# Design review: a minibinder for a Vibrio TerB family protein

The binder covers a largely helical surface of the target, where nonpolar patches are bordered by acidic side chains. The target is a tellurite resistance TerB family protein from the Vibrio harveyi group, possibly a single domain of it, and the binder is an 83-residue miniprotein with four helices.

Target sequence: AKADGHVDQHEMARIEQALTEMGADDHVRQLVHQELHKPLDPAEIARLATSPQQASEIYLASLIVADEQNFMEKAYLQELAKQLNLSPEVTYQLEAQLQ

Starting binder: MSRKEIVKLYKKLKKMSPEEVKKEARELIEEIRSSSSSDSLIILALELAIALKKIFKYPDDSSIEIMHRIVSVFLRAYYQKKQ

All structures and binding effects here are computed and would need confirming by experiment. Each trial makes replacements in the best design so far and is compared with it.

## Trial 1: position 56

Carrying p.Phe56Leu, the binder is predicted to bind about as well as the starting design. Both side chains rest against target Arg14 from a binder loop, so the aromatic ring seems dispensable. The replacement is not kept.

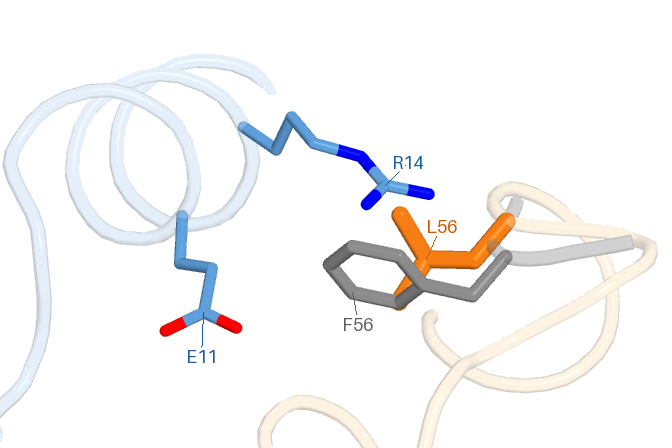
Binder p.Phe56Leu near target Glu11 and Arg14, with the old side chain gray, the new one orange and target residues blue. Each close-up shows one of several predicted models, with close polar atoms joined by dashes; the discussion ignores those that don't recur across predictions.

## Trial 2: positions 26 and 76

Following p.Arg26Gln and p.Arg76Glu, predicted binding is reduced, and both are dropped. Binder Arg26 hydrogen-bonds to the backbone of target Glu21, while binder Arg76 forms salt bridges with target Glu35 and Glu44. The variant cannot be placed reliably, so its contacts are unknown. Repulsion between the new glutamate and those acids is a plausible, untested cause.

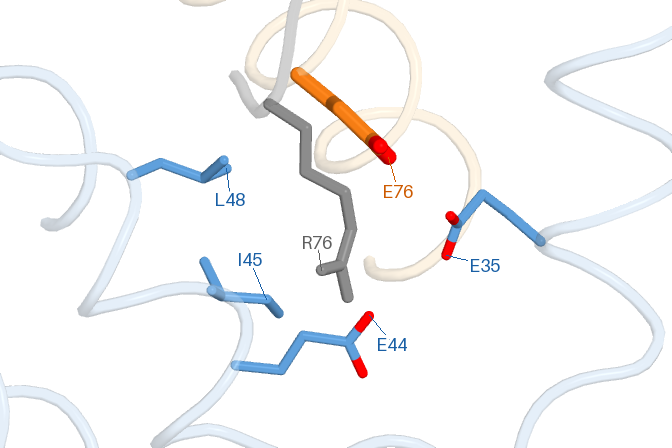
Binder p.Arg76Glu near target Glu35, Glu44, Ile45 and Leu48.

## Trial 3: positions 2 and 3

Predicted affinity improves after p.Ser2Gly and p.Arg3Val, and both are carried forward. Binder position 2 only grazes target Glu57, before and after. In helix 1, Val3 keeps the arginine's contacts with target Ser56 and Leu60 and adds Leu94. A compact nonpolar residue may suit these leucines, though neither replacement is tested alone.

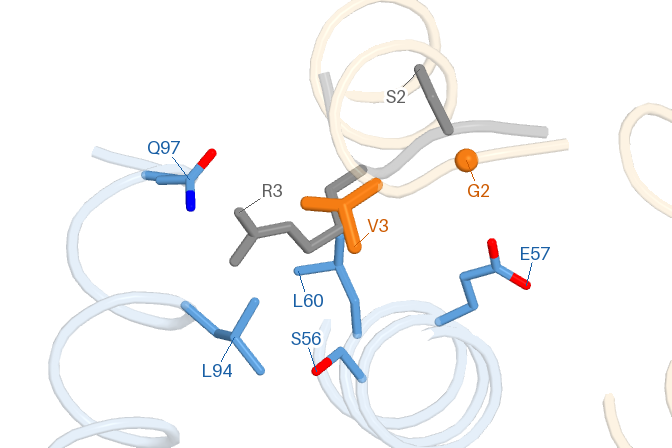
Binder p.Arg3Val and p.Ser2Gly near target Ser56, Glu57, Leu60 and Leu94.

## Trial 4: positions 67 and 69

Carrying p.Met67Tyr and p.Arg69Leu, both in helix 4, the binder is essentially unchanged in modelled binding. Tyrosine meets target Val65 as methionine does. Leucine stays against target Leu36 and Leu40 but gives up the arginine's hydrogen bonds to the backbone of target Gly5, Leu36 and Lys38. A new contact between binder Leu75 and target Ile58 may partly compensate. Neither replacement is kept.

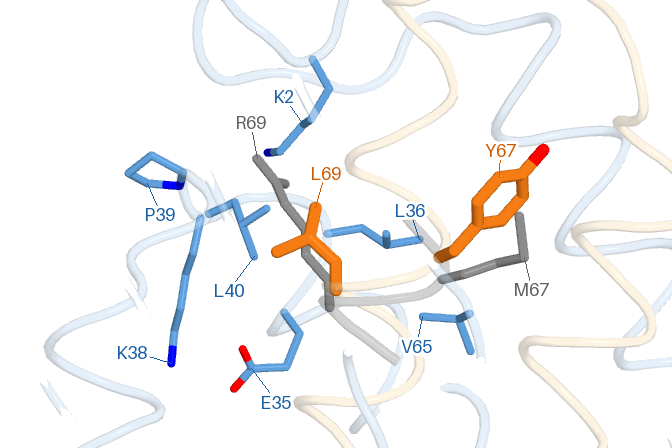
Binder p.Arg69Leu and p.Met67Tyr near target Leu36, Lys38, Leu40 and Val65.

## Trial 5: position 65

Following p.Glu65Ile, computed binding is about the same. Either side chain leans on target Leu40 from helix 4, so a nonpolar residue offers no evident advantage. The glutamate stays.

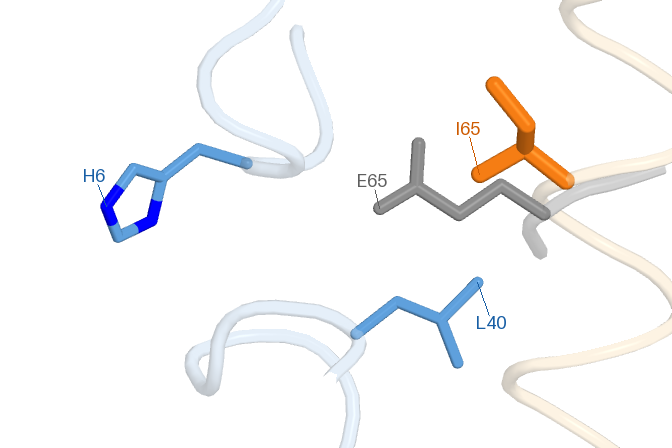
Binder p.Glu65Ile near target His6 and Leu40.

## Trial 6: positions 22, 48 and 56

Expected affinity falls after p.Lys22Ile, p.Leu48Pro and p.Phe56Met, and all are discarded. Binder Ile22, in helix 2, cannot form the lysine's salt bridge to target Glu21. Binder Pro48 retains target Met22 but loses Leu19, and binder Met56 shifts from target Arg14 to Glu11 and Ile15. Proline may also distort helix 3, but the effects cannot be separated.

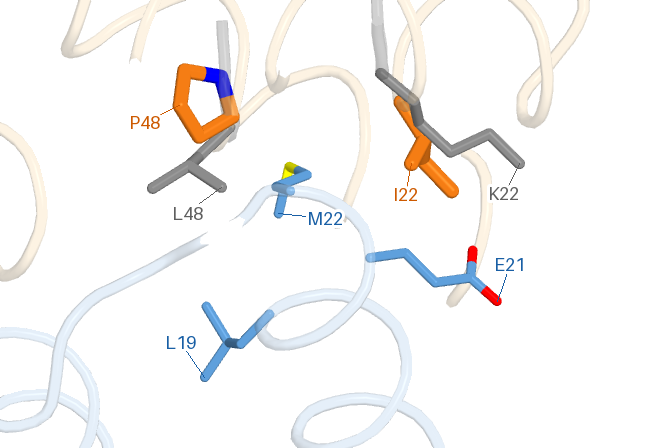
Binder p.Lys22Ile and p.Leu48Pro near target Leu19, Glu21 and Met22.

## Trial 7: position 51

Carrying p.Ala51Trp, the binder is improved in predicted binding, and the replacement is kept. The alanine in helix 3 hardly reaches target Met22, whereas tryptophan lies against target Ala18, Glu21 and Met22. Its broad ring probably covers surface that a methyl group leaves exposed.

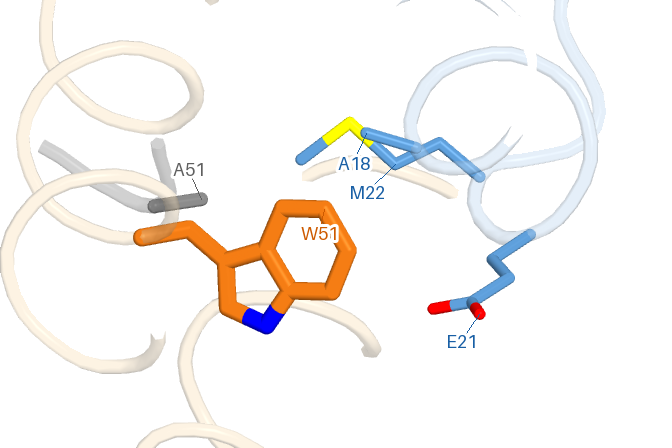
Binder p.Ala51Trp near target Ala18, Glu21 and Met22.

## Trial 8: position 56

Following p.Phe56Leu, now alongside binder Trp51, modelled binding is effectively unaltered. Leucine only brushes target Arg14, again suggesting that the phenylalanine's contact contributes little. Elsewhere, binder Val71 gains target Val65, and binder Arg69 loses its hydrogen bond to the backbone of target Leu36. The replacement is not adopted.

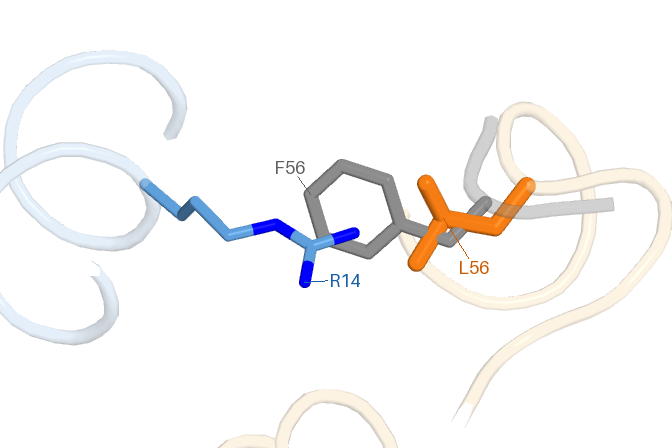
Binder p.Phe56Leu beside target Arg14.

## Trial 9: positions 56, 60 and 67

Predicted affinity rises after p.Phe56Leu, p.Asp60Ser and p.Met67Lys, and all three go forward. Binder Ser60 removes a negative loop charge close to target Glu11. Where the methionine scarcely meets target Val65, binder Lys67 hydrogen-bonds to that residue's backbone and forms salt bridges with target Asp67 and Glu73.

Binder Leu56 again only skims target Arg14 and is neutral alone. Better charge matching is therefore the likely explanation, though the shares of serine and lysine are unknown.

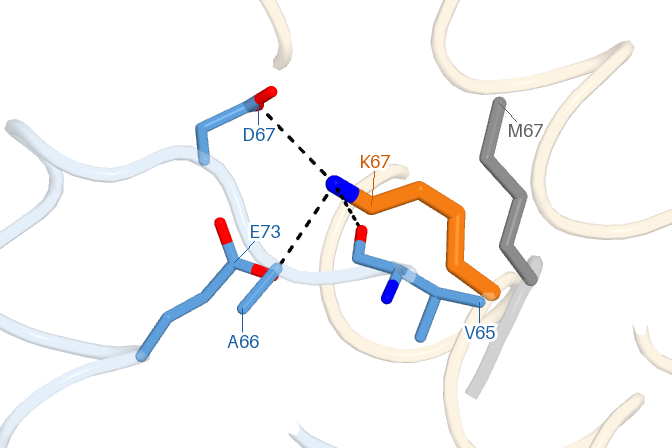
Binder p.Met67Lys near target Val65, Ala66, Asp67 and Glu73.

## Trial 10: position 26

Carrying p.Arg26Met, the binder is expected to bind much as before. Methionine preserves the contact with target Met22 from helix 2 but loses the hydrogen bond to the backbone of target Glu21, which thus appears inessential. The replacement is set aside.

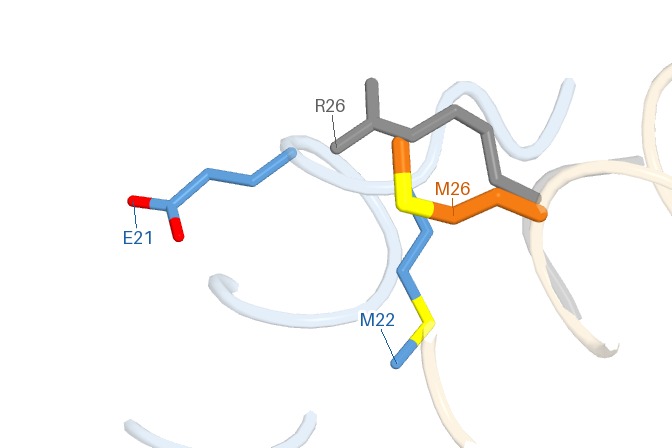
Binder p.Arg26Met near target Glu21 and Met22.

## Trial 11: position 44

Following p.Leu44Trp, computed binding is enhanced, and the replacement is retained. The leucine in helix 3 makes only marginal contact with target Val28. Tryptophan settles against target Met22, Ala24 and Val28 and hydrogen-bonds to the Met22 backbone, so both its bulk and its ring NH plausibly help. Binder Ile6 also gains target Ala61 and Ile64.

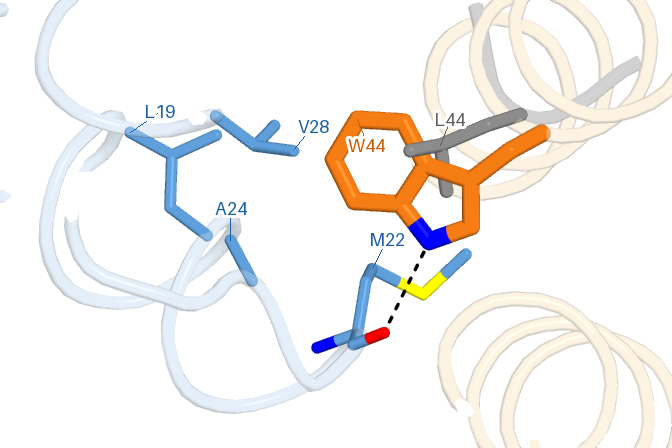
Binder p.Leu44Trp near target Leu19, Met22, Ala24 and Val28.

## Trial 12: position 46

Modelled affinity drops after p.Leu46Val, so leucine stays. From helix 3, leucine spans target Ala61 and Ile64, while valine reaches only Ile64. Binder Ile50 also loses target Ile64 and Val65, and binder Ile6 loses target Ala61. The shorter side chain seems to loosen a shared nonpolar cluster.

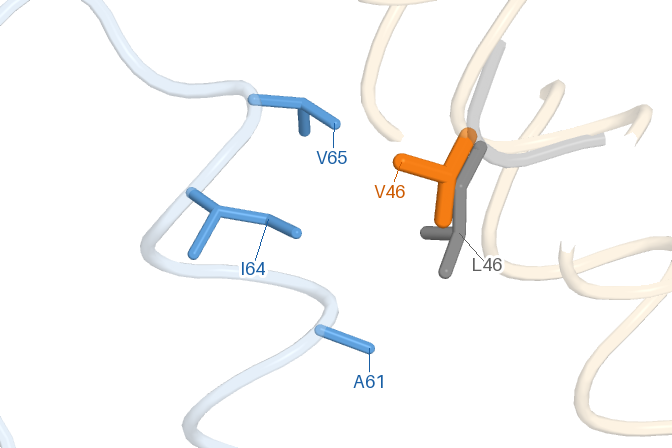
Binder p.Leu46Val near target Ala61, Ile64 and Val65.

## Trial 13: position 43

Carrying p.Ile43Val, the binder is about level with the best design so far in predicted binding. Neither side chain at this helix 3 position makes lasting contact with the target, consistent with the lack of effect. Isoleucine stays.

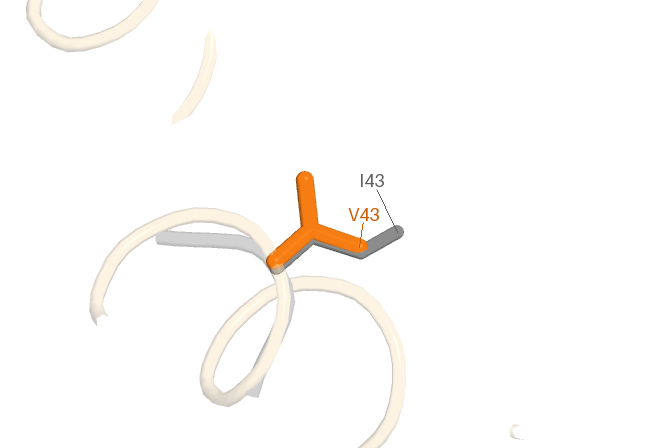
Binder p.Ile43Val, with no target residue close enough to be drawn.

## Trial 14: position 25

Following p.Ala25Ile, predicted binding weakens, and the replacement is dropped. Both residues touch target Met22 from helix 2. Elsewhere some contacts form, but binder Arg26 loses a hydrogen bond to the backbone of target Thr20, and binder Arg33 loses a salt bridge to target Asp25. The branched side chain may crowd this spot and shift the helix.

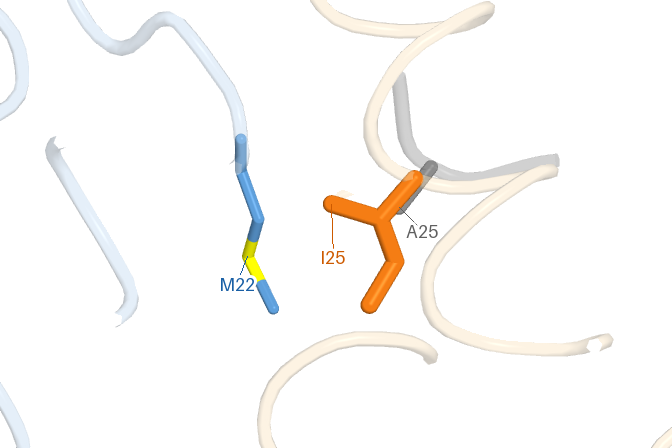
Binder p.Ala25Ile beside target Met22.

## Trial 15: positions 25 and 80

Computed affinity falls sharply after p.Ala25Val and p.Gln80Tyr, and neither is kept. Binder Val25 still meets target Met22, but Tyr80, in helix 4, loses the glutamine's contact with target Leu48. Binder helix 1 also loses contacts with target Glu57, Ala61 and Ile64. Branching at position 25 is again suspect, although the size of the loss cannot be assigned to either replacement.

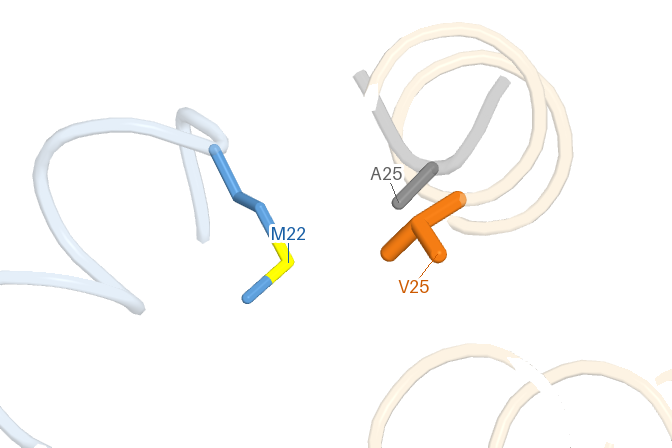
Binder p.Ala25Val beside target Met22.

## Trial 16: positions 26, 72 and 77

Carrying p.Arg26Gln, p.Ser72Lys and p.Ala77Glu, the binder is improved in predicted binding, and all three are kept. Binder Gln26 retains target Met22 and the hydrogen bond to the Glu21 backbone, while losing target Thr20 and Gly23. In helix 4, Lys72 keeps the serine's contact with target Ile45 and adds salt bridges to target Glu35 and Glu44. Binder Glu77 reaches target Leu31, where alanine has no stable contact.

The new salt bridges are a plausible source of the gain, which comes despite the loss of those from binder Lys22 and Arg33, but no replacement is isolated. Glutamine's acceptance here also points toward p.Arg76Glu as the problem in trial 2.

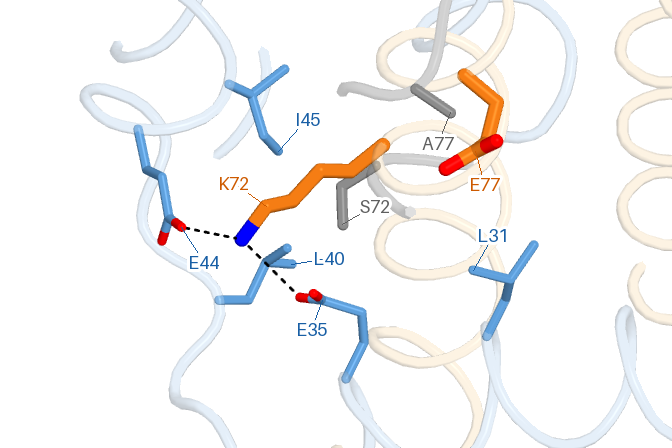
Binder p.Ser72Lys and p.Ala77Glu near target Leu31, Glu35, Glu44 and Ile45.

## Trial 17: positions 38, 48 and 71

Following p.Ser38Gln, p.Leu48Met and p.Val71Leu, modelled binding is reduced, and all are discarded. Binder loop position 38 stays clear of the target. Binder Met48 extends beyond target Met22 to Ala18 and Leu19, and binder Leu71, in helix 4, adds target Ser62 to Ala61 and Val65. However, binder Ile6 loses target Ile64, and binder Ile50 loses target Val65. The longer side chains may gain contacts at their neighbors' expense.

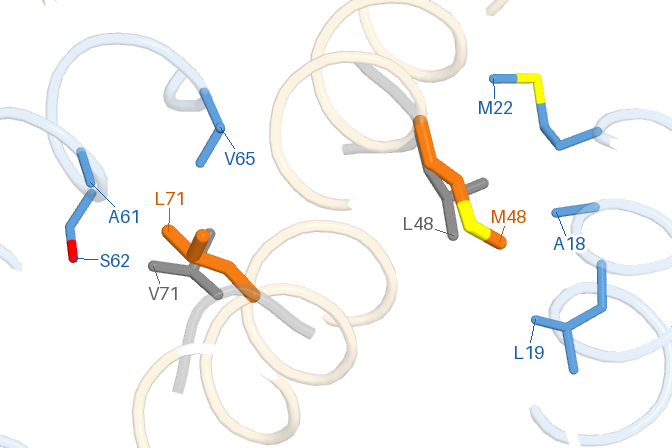
Binder p.Val71Leu and p.Leu48Met near target Ala18, Leu19, Met22, Ala61, Ser62 and Val65.

## Trial 18: positions 42, 71 and 80

Expected affinity declines after p.Ile42Val, p.Val71Leu and p.Gln80Lys, and none is kept. Binder positions 42 and 80 have no persistent target contact before or after. Binder Leu71 trades target Val65 for Ser62, and binder Ile6 and Ile50 lose the same contacts as in trial 17. The repeat suggests that leucine is too large here, though it is never tested alone.

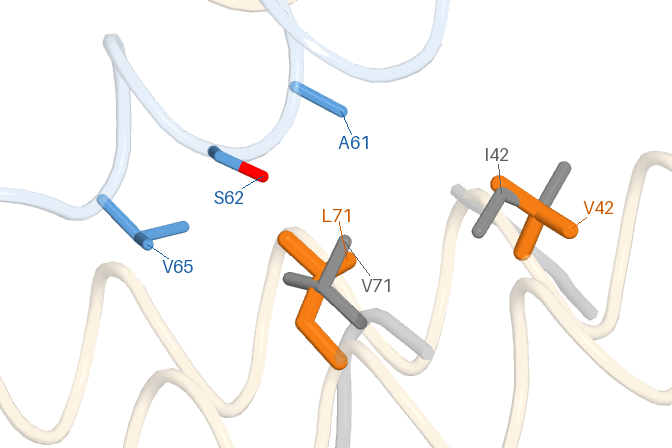
Binder p.Val71Leu and p.Ile42Val, with target Ala61, Ser62 and Val65.

## The best design

The design from trial 16 is the best overall. It is predicted to bind far better than the starting design, with a confidently modelled interface. It carries p.Ser2Gly, p.Arg3Val, p.Arg26Gln, p.Leu44Trp, p.Ala51Trp, p.Phe56Leu, p.Asp60Ser, p.Met67Lys, p.Ser72Lys and p.Ala77Glu.

Final binder: MGVKEIVKLYKKLKKMSPEEVKKEAQELIEEIRSSSSSDSLIIWALELAIWLKKILKYPSDSSIEIKHRIVKVFLREYYQKKQ

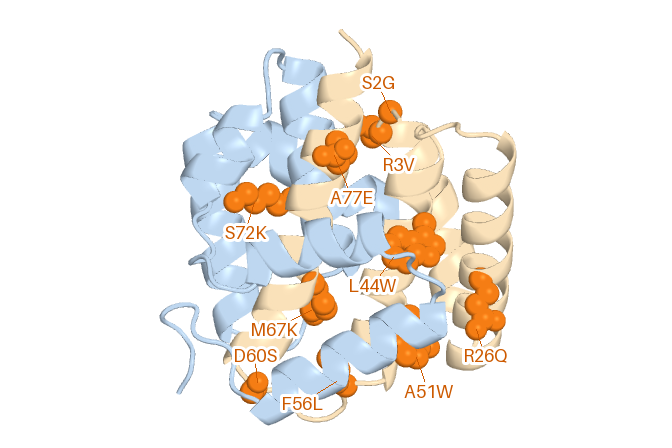
The final complex, with the target pale blue, the binder pale orange and side chains that differ from the start as orange spheres.

## What this target wants

The predictions favor large aromatic side chains around target Met22. Tryptophans at binder positions 44 and 51 have the clearest support, since each helps alone. Nearby binder position 25 does best as alanine.

Along target Leu60, Ala61, Ile64 and Val65, the models favor closely fitted aliphatic residues: binder Val3, Ile6, Leu46, Ile50 and Val71. Leucine beats valine at 46, while the reverse appears true at 71.

At the acidic patches, the predictions favor positive charge from helix 4, with binder Lys67 facing target Glu73, and binder Lys72 and Arg76 facing target Glu35 and Glu44. A neutral, polar residue at binder position 60 appears to suit target Glu11. These preferences come from combined replacements and are less certain.

Binder positions 26, 43, 56 and 65 tolerate the replacements tested singly. The predictions argue against branched residues at 25 and shortening at 46 and, more tentatively, against acids at 60 or 76, proline at 48 and extra bulk at 71.